How does a small helical protein hold on to a surface made largely of loops? On G:T/U mismatch-specific uracil/thymine DNA-glycosylase, a bacterial DNA repair enzyme, this site mixes charged side chains, exposed backbone and a nonpolar patch, and an 89-residue minibinder has to accommodate them all.

The target sequence: MSDTETHPLPPFAPQNARLLMLGSFPPPRERWKMDFYYPNIQNDMWRIFGLVFFNDREHFVSADGKGFREAAIRDFLGDKGIAISDTAHRIRRLQGNAADKSLQILEPLELAALLARLPRCHAILTTGELATRTLLTLLPPDTIAPAIGKPGRAVLGQRTLQLYRLPSSSRAYPLALAKKAESYRACFAAIGLIP

The starting binder: MTLLEKAFEELKATDDPDIKRLIVGKYIREAKSEAEDRKLSKKYDKLRKKTLRQLLQMMIEAAASGNKQRLAMLIVVIDEKIFAGDYGQ

Structure prediction before any mutation:
């Protein structure tokens, strides 16, 4: 029998956020090296951030290399105005398929409620295919879907949003770290988070 | 500034041998990550020289053999060619 899981983290939603980053769902708890988003030491997200913002792939990795500098990450996101959540609130992991999109989404993110907490947010990025597909189900059906390198746009209520699809930060996505970082840098520059 | 130059600057900033060991570990991890990037970049460079027809044939072969990493890399390059309109160059 497949177990169901409810998302174990609250959204990280600083009120000043100009960008909402959405993945799909965190990995199983045994893989976590901090109590925050992208907690697996094998995940590239915080190395991408280190490279983009500090030219240092290890900037957010702990000194011994075995975890992440959680407090520094939280402070940085708040200072930059970046919110983080996932597109799935409740999921089932399909038995015998741990390597791919083996997630059955039972309940998605309450996107409108989250965005109401973020009055300055006019951009959403998604990381990976499942997160992108799930986000599109939460937007009007005529939404212009983003592609990597080709931003989309959506209207949700009274808010116009720019949509960015970025490479998955998972190492199962076999793109070079520096190449992943190029895509994230372009997105951050386009929304004015870096020059 | 090169990775070695960054490592040298950080090592000079401390006299604590325990901190020096952590700094060396950090730069070894960074060097390994950069080497992995170069290896992947060379693999992608080879694939980018193929025509779309060749890449599609390779994709069929990778799928048939169950080579998931190869298949994922081919999909990336195929998407790049389609986005750029490069079907025969």
């Amino acid at each position: 029998m497949s177990d169901t899981e409810t998302h174990p983290l609250p959204p990280f939603a600083p009120q000043n956020a100009r960008l909402l980053m959405l993945g799909s769902f965190p990995p199983p708890r045994e893989r976590w090296k901090m109590d925050f988003y992208y907690p697996n030491i094998q995940n590239d997200m915080w190395r991408i951030f280190g490279l983009v913002f500090f030219n240092d792939r290890e900037h957010f990795v702990s000194a011994d290399g075995k975890g992440f500098r959680e407090a520094a990450i939280r402070d940085f996101l708040g200072d930059k105005g970046i919110a983080i959540s996932d597109t799935a609130h409740r999921i089932r992991r399909l038995q015998g398929n741990a390597a791919d999109k083996s997630l059955q989404i039972l309940e998605p993110l309450e996107l409108a409620a989250l965005l109401a907490r973020l009055p300055r947010c006019h951009a959403i990025l998604t990381t990976g295919e499942l997160a992108t597909r799930t986000l599109l189900t939460l937007l009007p059906p005529d939404t212009i879907a983003p592609a990597i390198g080709k931003p989309g746009r959506a209207v949700l209520g009274q808010r116009t949003l720019q949509l960015y699809r970025l490479p998955s930060s998972s190492r199962a996505y076999p793109l070079a770290l520096a190449k992943k970082a190029e895509s994230y840098r372009a997105c951050f520059a386009a929304i004015g988070l870096i020059p | 500034m090169t990775l070695l130059e960054k490592a040298f600057e950080e090592l000079k900033a401390t006299d604590d041998p325990d901190i020096k060991r952590l700094i060396v570990g950090k730069y070894i991890r960074e060097a390994k990550s950069e080497a992995e990037d170069r290896k992947l970049s060379k693999k992608y460079d080879k694939l980018r020289k193929k025509t779309l027809r060749q890449l599609l044939q390779m994709m069929i072969e990778a799928a048939a053999s169950g080579n998931k990493q190869r298949l994922a890399m081919l999909i990336v390059v195929i998407d790049e060619k389609i986005f750029a309109g490069d079907y025969g160059q």

All structures and outcomes here are computed predictions, not assay results. Each mutant is compared with the baseline, the best design so far.

## Threonine at 40

Binder Leu40, in helix 2, rests against target Ala176. Is p.Leu40Thr a favourable change for binding?

No, it is predicted to be strongly unfavourable. No reliable bound arrangement emerges, perhaps because threonine is too short and polar to cover this spot.

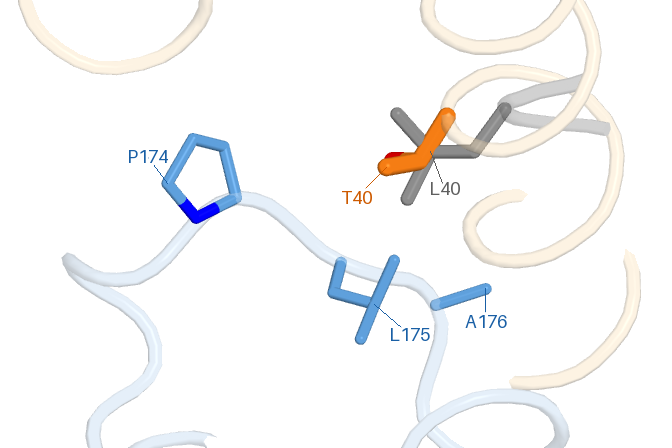
The p.Leu40Thr replacement, with the old side chain gray, the new one orange, and target Pro174, Leu175 and Ala176 blue. Dashes in these pictures mark polar contacts in a single prediction; the text goes by what most predictions agree on, which may be fewer bonds.

## Asparagine at 6

Binder Lys6, in helix 1, hydrogen-bonds to the backbone of target Asn55. Does p.Lys6Asn hurt or help?

It hurts predicted binding badly, leaving the binder's placement uncertain. Asparagine may be too short to keep a bond that this baseline seems to depend on.

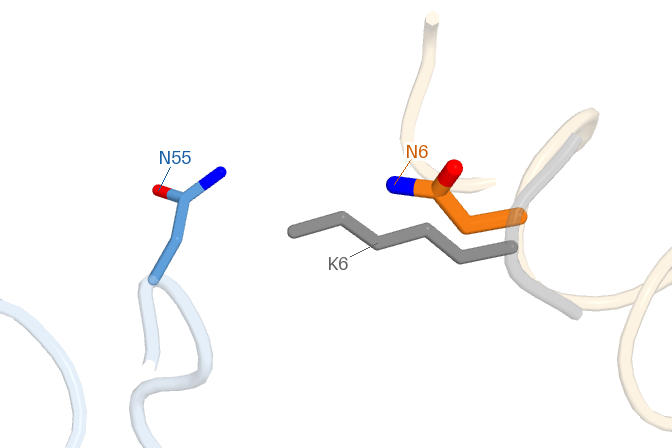
The p.Lys6Asn mutant laid onto the earlier design's pose, beside target Asn55.

## Aspartate at 30

Binder Glu30, in helix 2, touches target Glu58 and lies near the like charge of target Asp56. Would I regret ordering p.Glu30Asp?

Probably, as modelled binding gets far worse. No convincing complex forms. Aspartate plausibly keeps the repulsion while losing a methylene useful for packing.

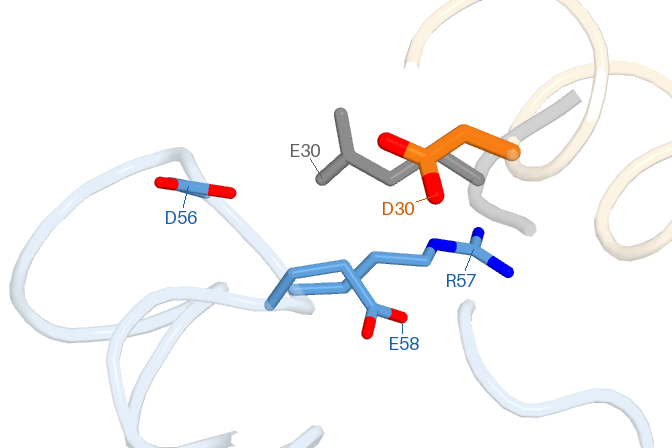
The p.Glu30Asp replacement with target Asp56, Arg57 and Glu58.

## Threonine at 37

Binder Asp37, in helix 2, forms a salt bridge with target Arg57, touches target Ala176 and Leu177, and hydrogen-bonds to the target backbone at Leu177 and Ala178. Is p.Asp37Thr favourable?

No, the prediction is much poorer. The binder finds no dependable position, presumably because neutral threonine cannot reproduce the carboxylate's bonds.

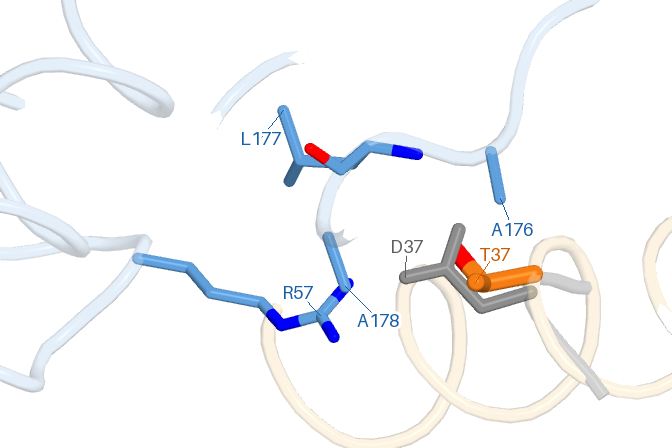
The p.Asp37Thr mutant laid onto the earlier design's pose, with target Arg57, Ala176, Leu177 and Ala178.

## Leucine at 83

Binder Phe83, in helix 4, lies against target Lys150. Does p.Phe83Leu hurt or help?

It helps predicted binding, and this mutant becomes the baseline. Leucine meets the same lysine, so the contacts do not explain the gain.

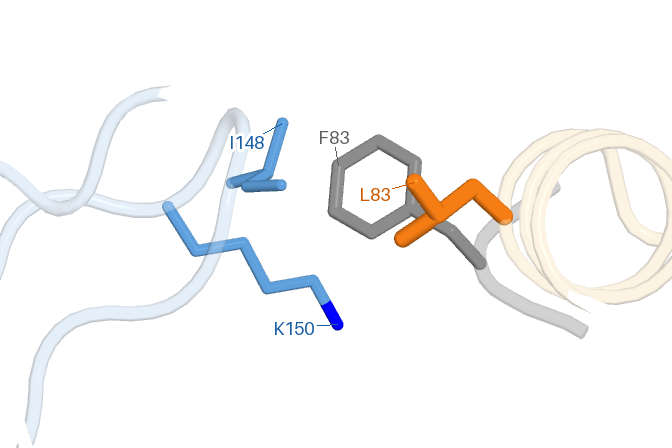
The p.Phe83Leu replacement with target Ile148 and Lys150.

## Leucine at 44

Binder Tyr44, in helix 2, hydrogen-bonds to the backbone of target Pro174 and touches target Leu175. Is p.Tyr44Leu an order I'd regret?

No, computed binding improves, and Leu44 joins the baseline. It gives up the hydrogen bond but still touches target Leu175. Binder Leu40 shifts from target Ala176 to Pro174 and Leu175, and binder Val76 now reaches target Pro174. The smaller side chain may let these nonpolar surfaces settle together.

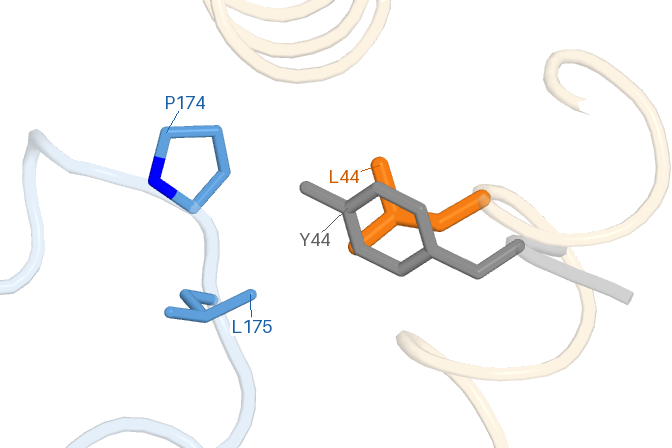
The p.Tyr44Leu replacement with target Pro174 and Leu175.

## Aspartate at 83

Binder Leu83 now only grazes target Ile148. Would p.Leu83Asp be favourable?

It is predicted to be neutral, so leucine stays. Aspartate just brushes target Ala147 and Ile148, suggesting a peripheral position where a charge can remain in water.

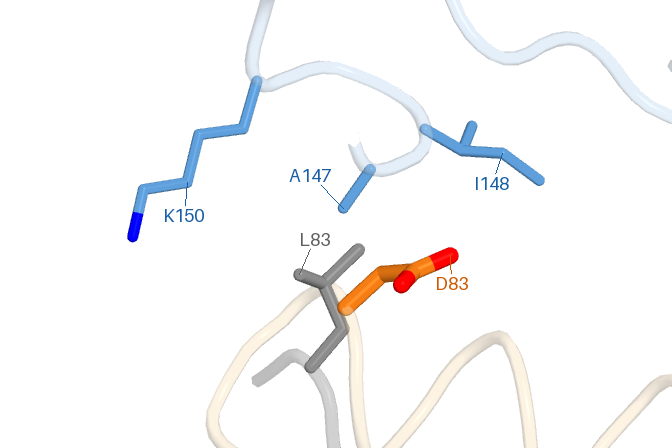
The p.Leu83Asp replacement with target Ala147, Ile148 and Lys150.

## Glutamate at 75

Binder Ile75, in helix 4, has no consistent contact with the target. Does p.Ile75Glu hurt or help?

Neither, in the prediction, and the baseline stands. Glutamate also finds no lasting partner, which probably explains the tolerance. Binder Arg29 gains a hydrogen bond to the backbone of target Ala63, without evident benefit.

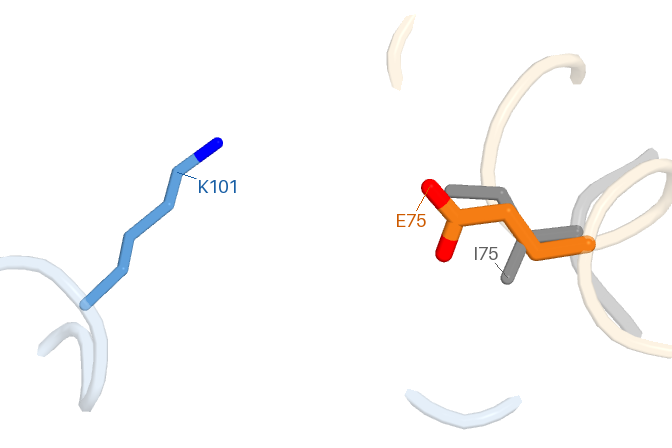
The p.Ile75Glu replacement with target Lys101.

## Proline at 76

Binder Val76, in helix 4, nestles against target Tyr173 and Pro174. Would I regret ordering p.Val76Pro?

Probably, since expected binding falls sharply. Proline hardly reaches target Pro174, and binder Leu44 loses target Leu175. Lacking a backbone amide hydrogen, proline may distort the helix and unsettle the surrounding packing.

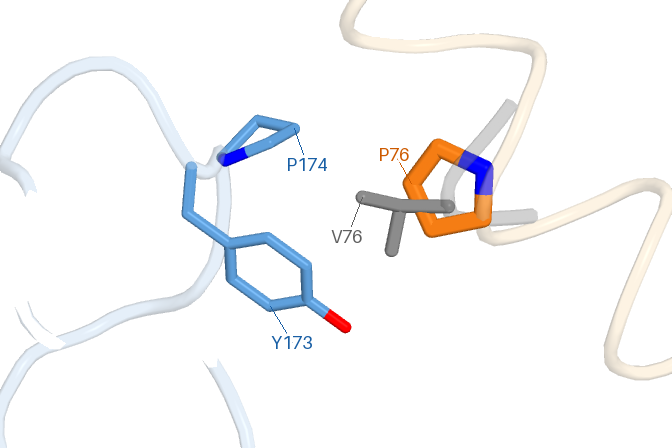
The p.Val76Pro replacement with target Tyr173 and Pro174.

## Isoleucine at 30

Binder Glu30 still sits against target Glu58 and near target Asp56. Is p.Glu30Ile a favourable change?

Yes, predicted binding improves, and Ile30 enters the baseline. It contacts both Arg57 and Glu58 of the target. It likely relieves charge repulsion while fitting against the hydrocarbon stems of these charged residues.

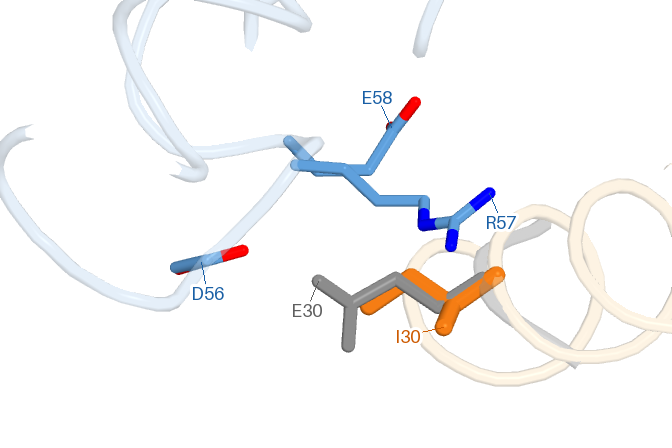
The p.Glu30Ile replacement with target Asp56, Arg57 and Glu58.

## Glutamine at 30

Binder Ile30 leans on target Arg57 and Glu58. Does p.Ile30Gln hurt or help?

It hurts modelled binding, so isoleucine stays. Glutamine keeps only target Arg57, and binder Arg29 stops packing against target Glu58. Since glutamine is also uncharged, isoleucine's advantage seems to involve its nonpolar shape.

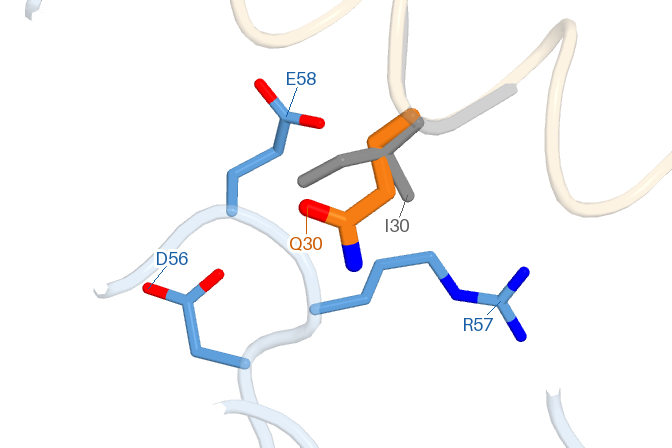
The p.Ile30Gln replacement with target Asp56, Arg57 and Glu58.

## Glutamate at 37

Binder Asp37 links target Arg57 with the target backbone at Leu177 and Ala178. Is p.Asp37Glu something I'd regret ordering?

Probably, because predicted binding is far worse. The salt bridge and packing survive, and binder Glu34 even pairs with target Arg57, but the backbone hydrogen bonds disappear. One extra methylene apparently puts the carboxylate out of register.

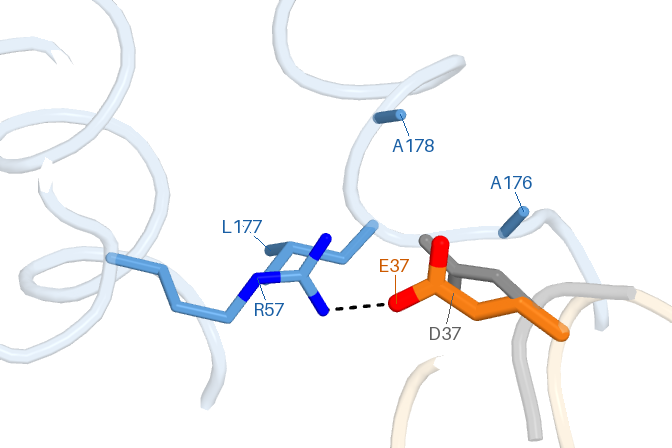
The p.Asp37Glu replacement with target Arg57, Ala176, Leu177 and Ala178.

## Tryptophan at 36

Binder Glu36, in helix 2, makes glancing contact with target Arg171. Is p.Glu36Trp favourable?

No, it is computed to be very unfavourable. Tryptophan makes no stable target contact. Lost charge attraction could contribute, but the contacts do not account for so large a drop.

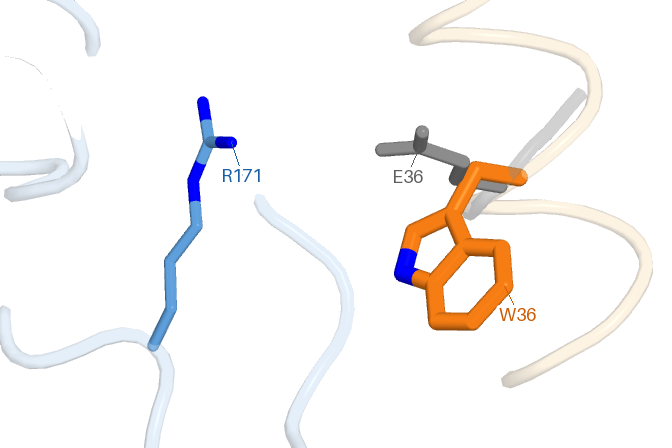
The p.Glu36Trp replacement with target Arg171.

## Phenylalanine at 83

Binder Leu83 skims target Ile148, Gly149 and Lys150. Does the reversal p.Leu83Phe hurt or help?

Neither, as modelled, and leucine remains. Phenylalanine only brushes target Ile148 and Lys150. Leucine's earlier advantage may have faded as this position became more peripheral.

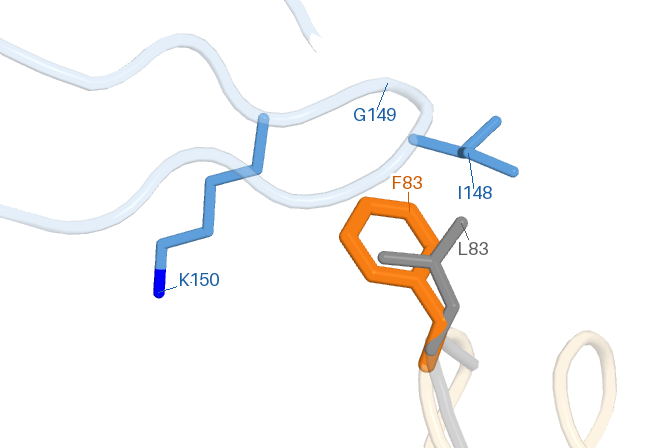
The p.Leu83Phe replacement with target Ile148, Gly149 and Lys150.

## Asparagine at 6, revisited

Binder Lys6 still bonds to the backbone of target Asn55. Would I regret ordering p.Lys6Asn on this baseline?

Not really, as predicted binding is about the same, though Lys6 is retained. Asparagine has no regular target partner. The replacements adopted since the earlier attempt may have made the bond dispensable.

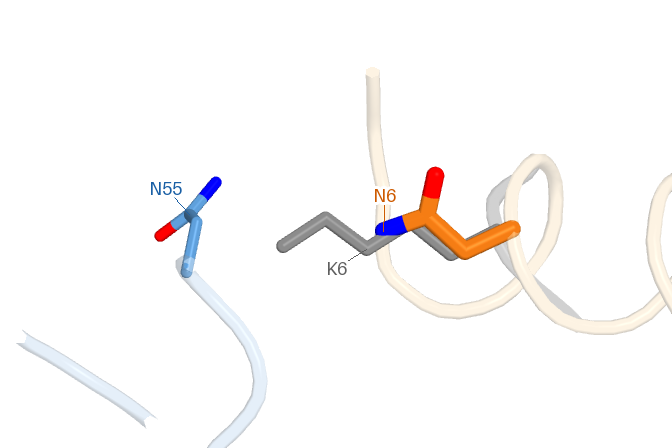
The p.Lys6Asn replacement with target Asn55.

## Tryptophan at 37

Binder Asp37 holds target Arg57 and the target stretch from Ala176 to Ala178. Is p.Asp37Trp a favourable change?

No, expected binding is far worse, and aspartate stays. No trustworthy complex emerges. The bulky ring cannot supply the carboxylate's bonds and probably crowds the site.

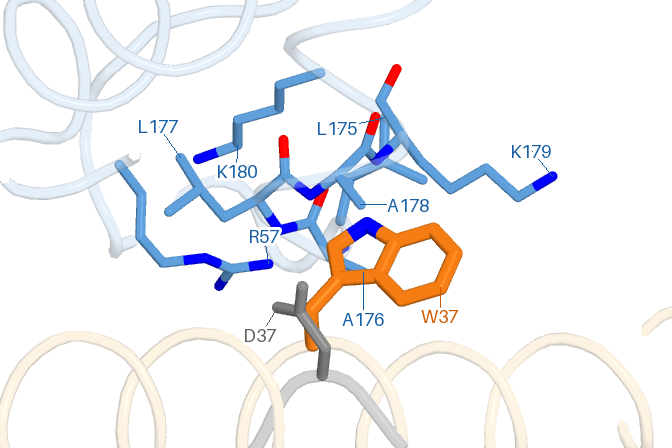
The p.Asp37Trp mutant laid onto the earlier design's pose, with target Arg57 and Leu175 through Lys180.

## What the target wants

The best design carries p.Glu30Ile, p.Tyr44Leu and p.Phe83Leu. It is predicted to bind far better than the start, with a confidently modelled interface.

Its sequence: MTLLEKAFEELKATDDPDIKRLIVGKYIRIAKSEAEDRKLSKKLDKLRKKTLRQLLQMMIEAAASGNKQRLAMLIVVIDEKILAGDYGQ

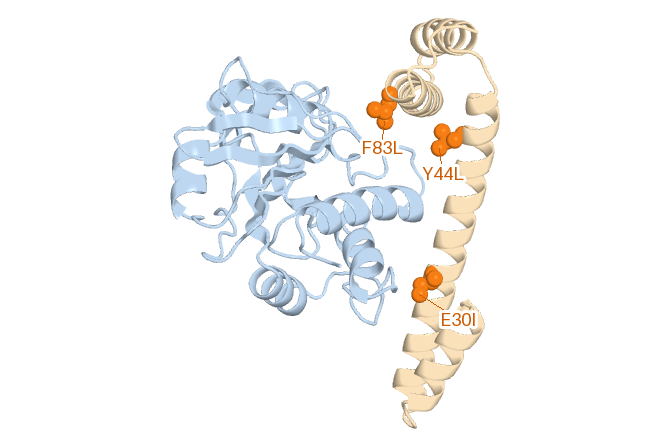
The whole final complex, with the target pale blue, the binder pale orange and side chains that differ from the start as orange spheres.

The predictions favour an interface carried by binder helix 2, with support from helix 4. Binder position 37 wants aspartate, whose charge and length appear to suit both target Arg57 and the nearby target backbone. Position 30 does best with nonpolar isoleucine, beside binder Lys26 and Arg29, whose salt bridges to target Asp56 and Glu58 are not tested directly.

Around target Tyr173, Pro174 and Leu175, the models favour aliphatic packing from binder Leu40, Leu44 and Val76. Binder positions 75 and 83 tolerate an acid, while the value of binder Lys6 and Leu83 depends on the rest of the design.

The predictions argue against resizing binder Asp37, placing an acid at 30, shrinking Leu40 to a polar residue, trading Glu36 for tryptophan, or putting proline into the helix at 76.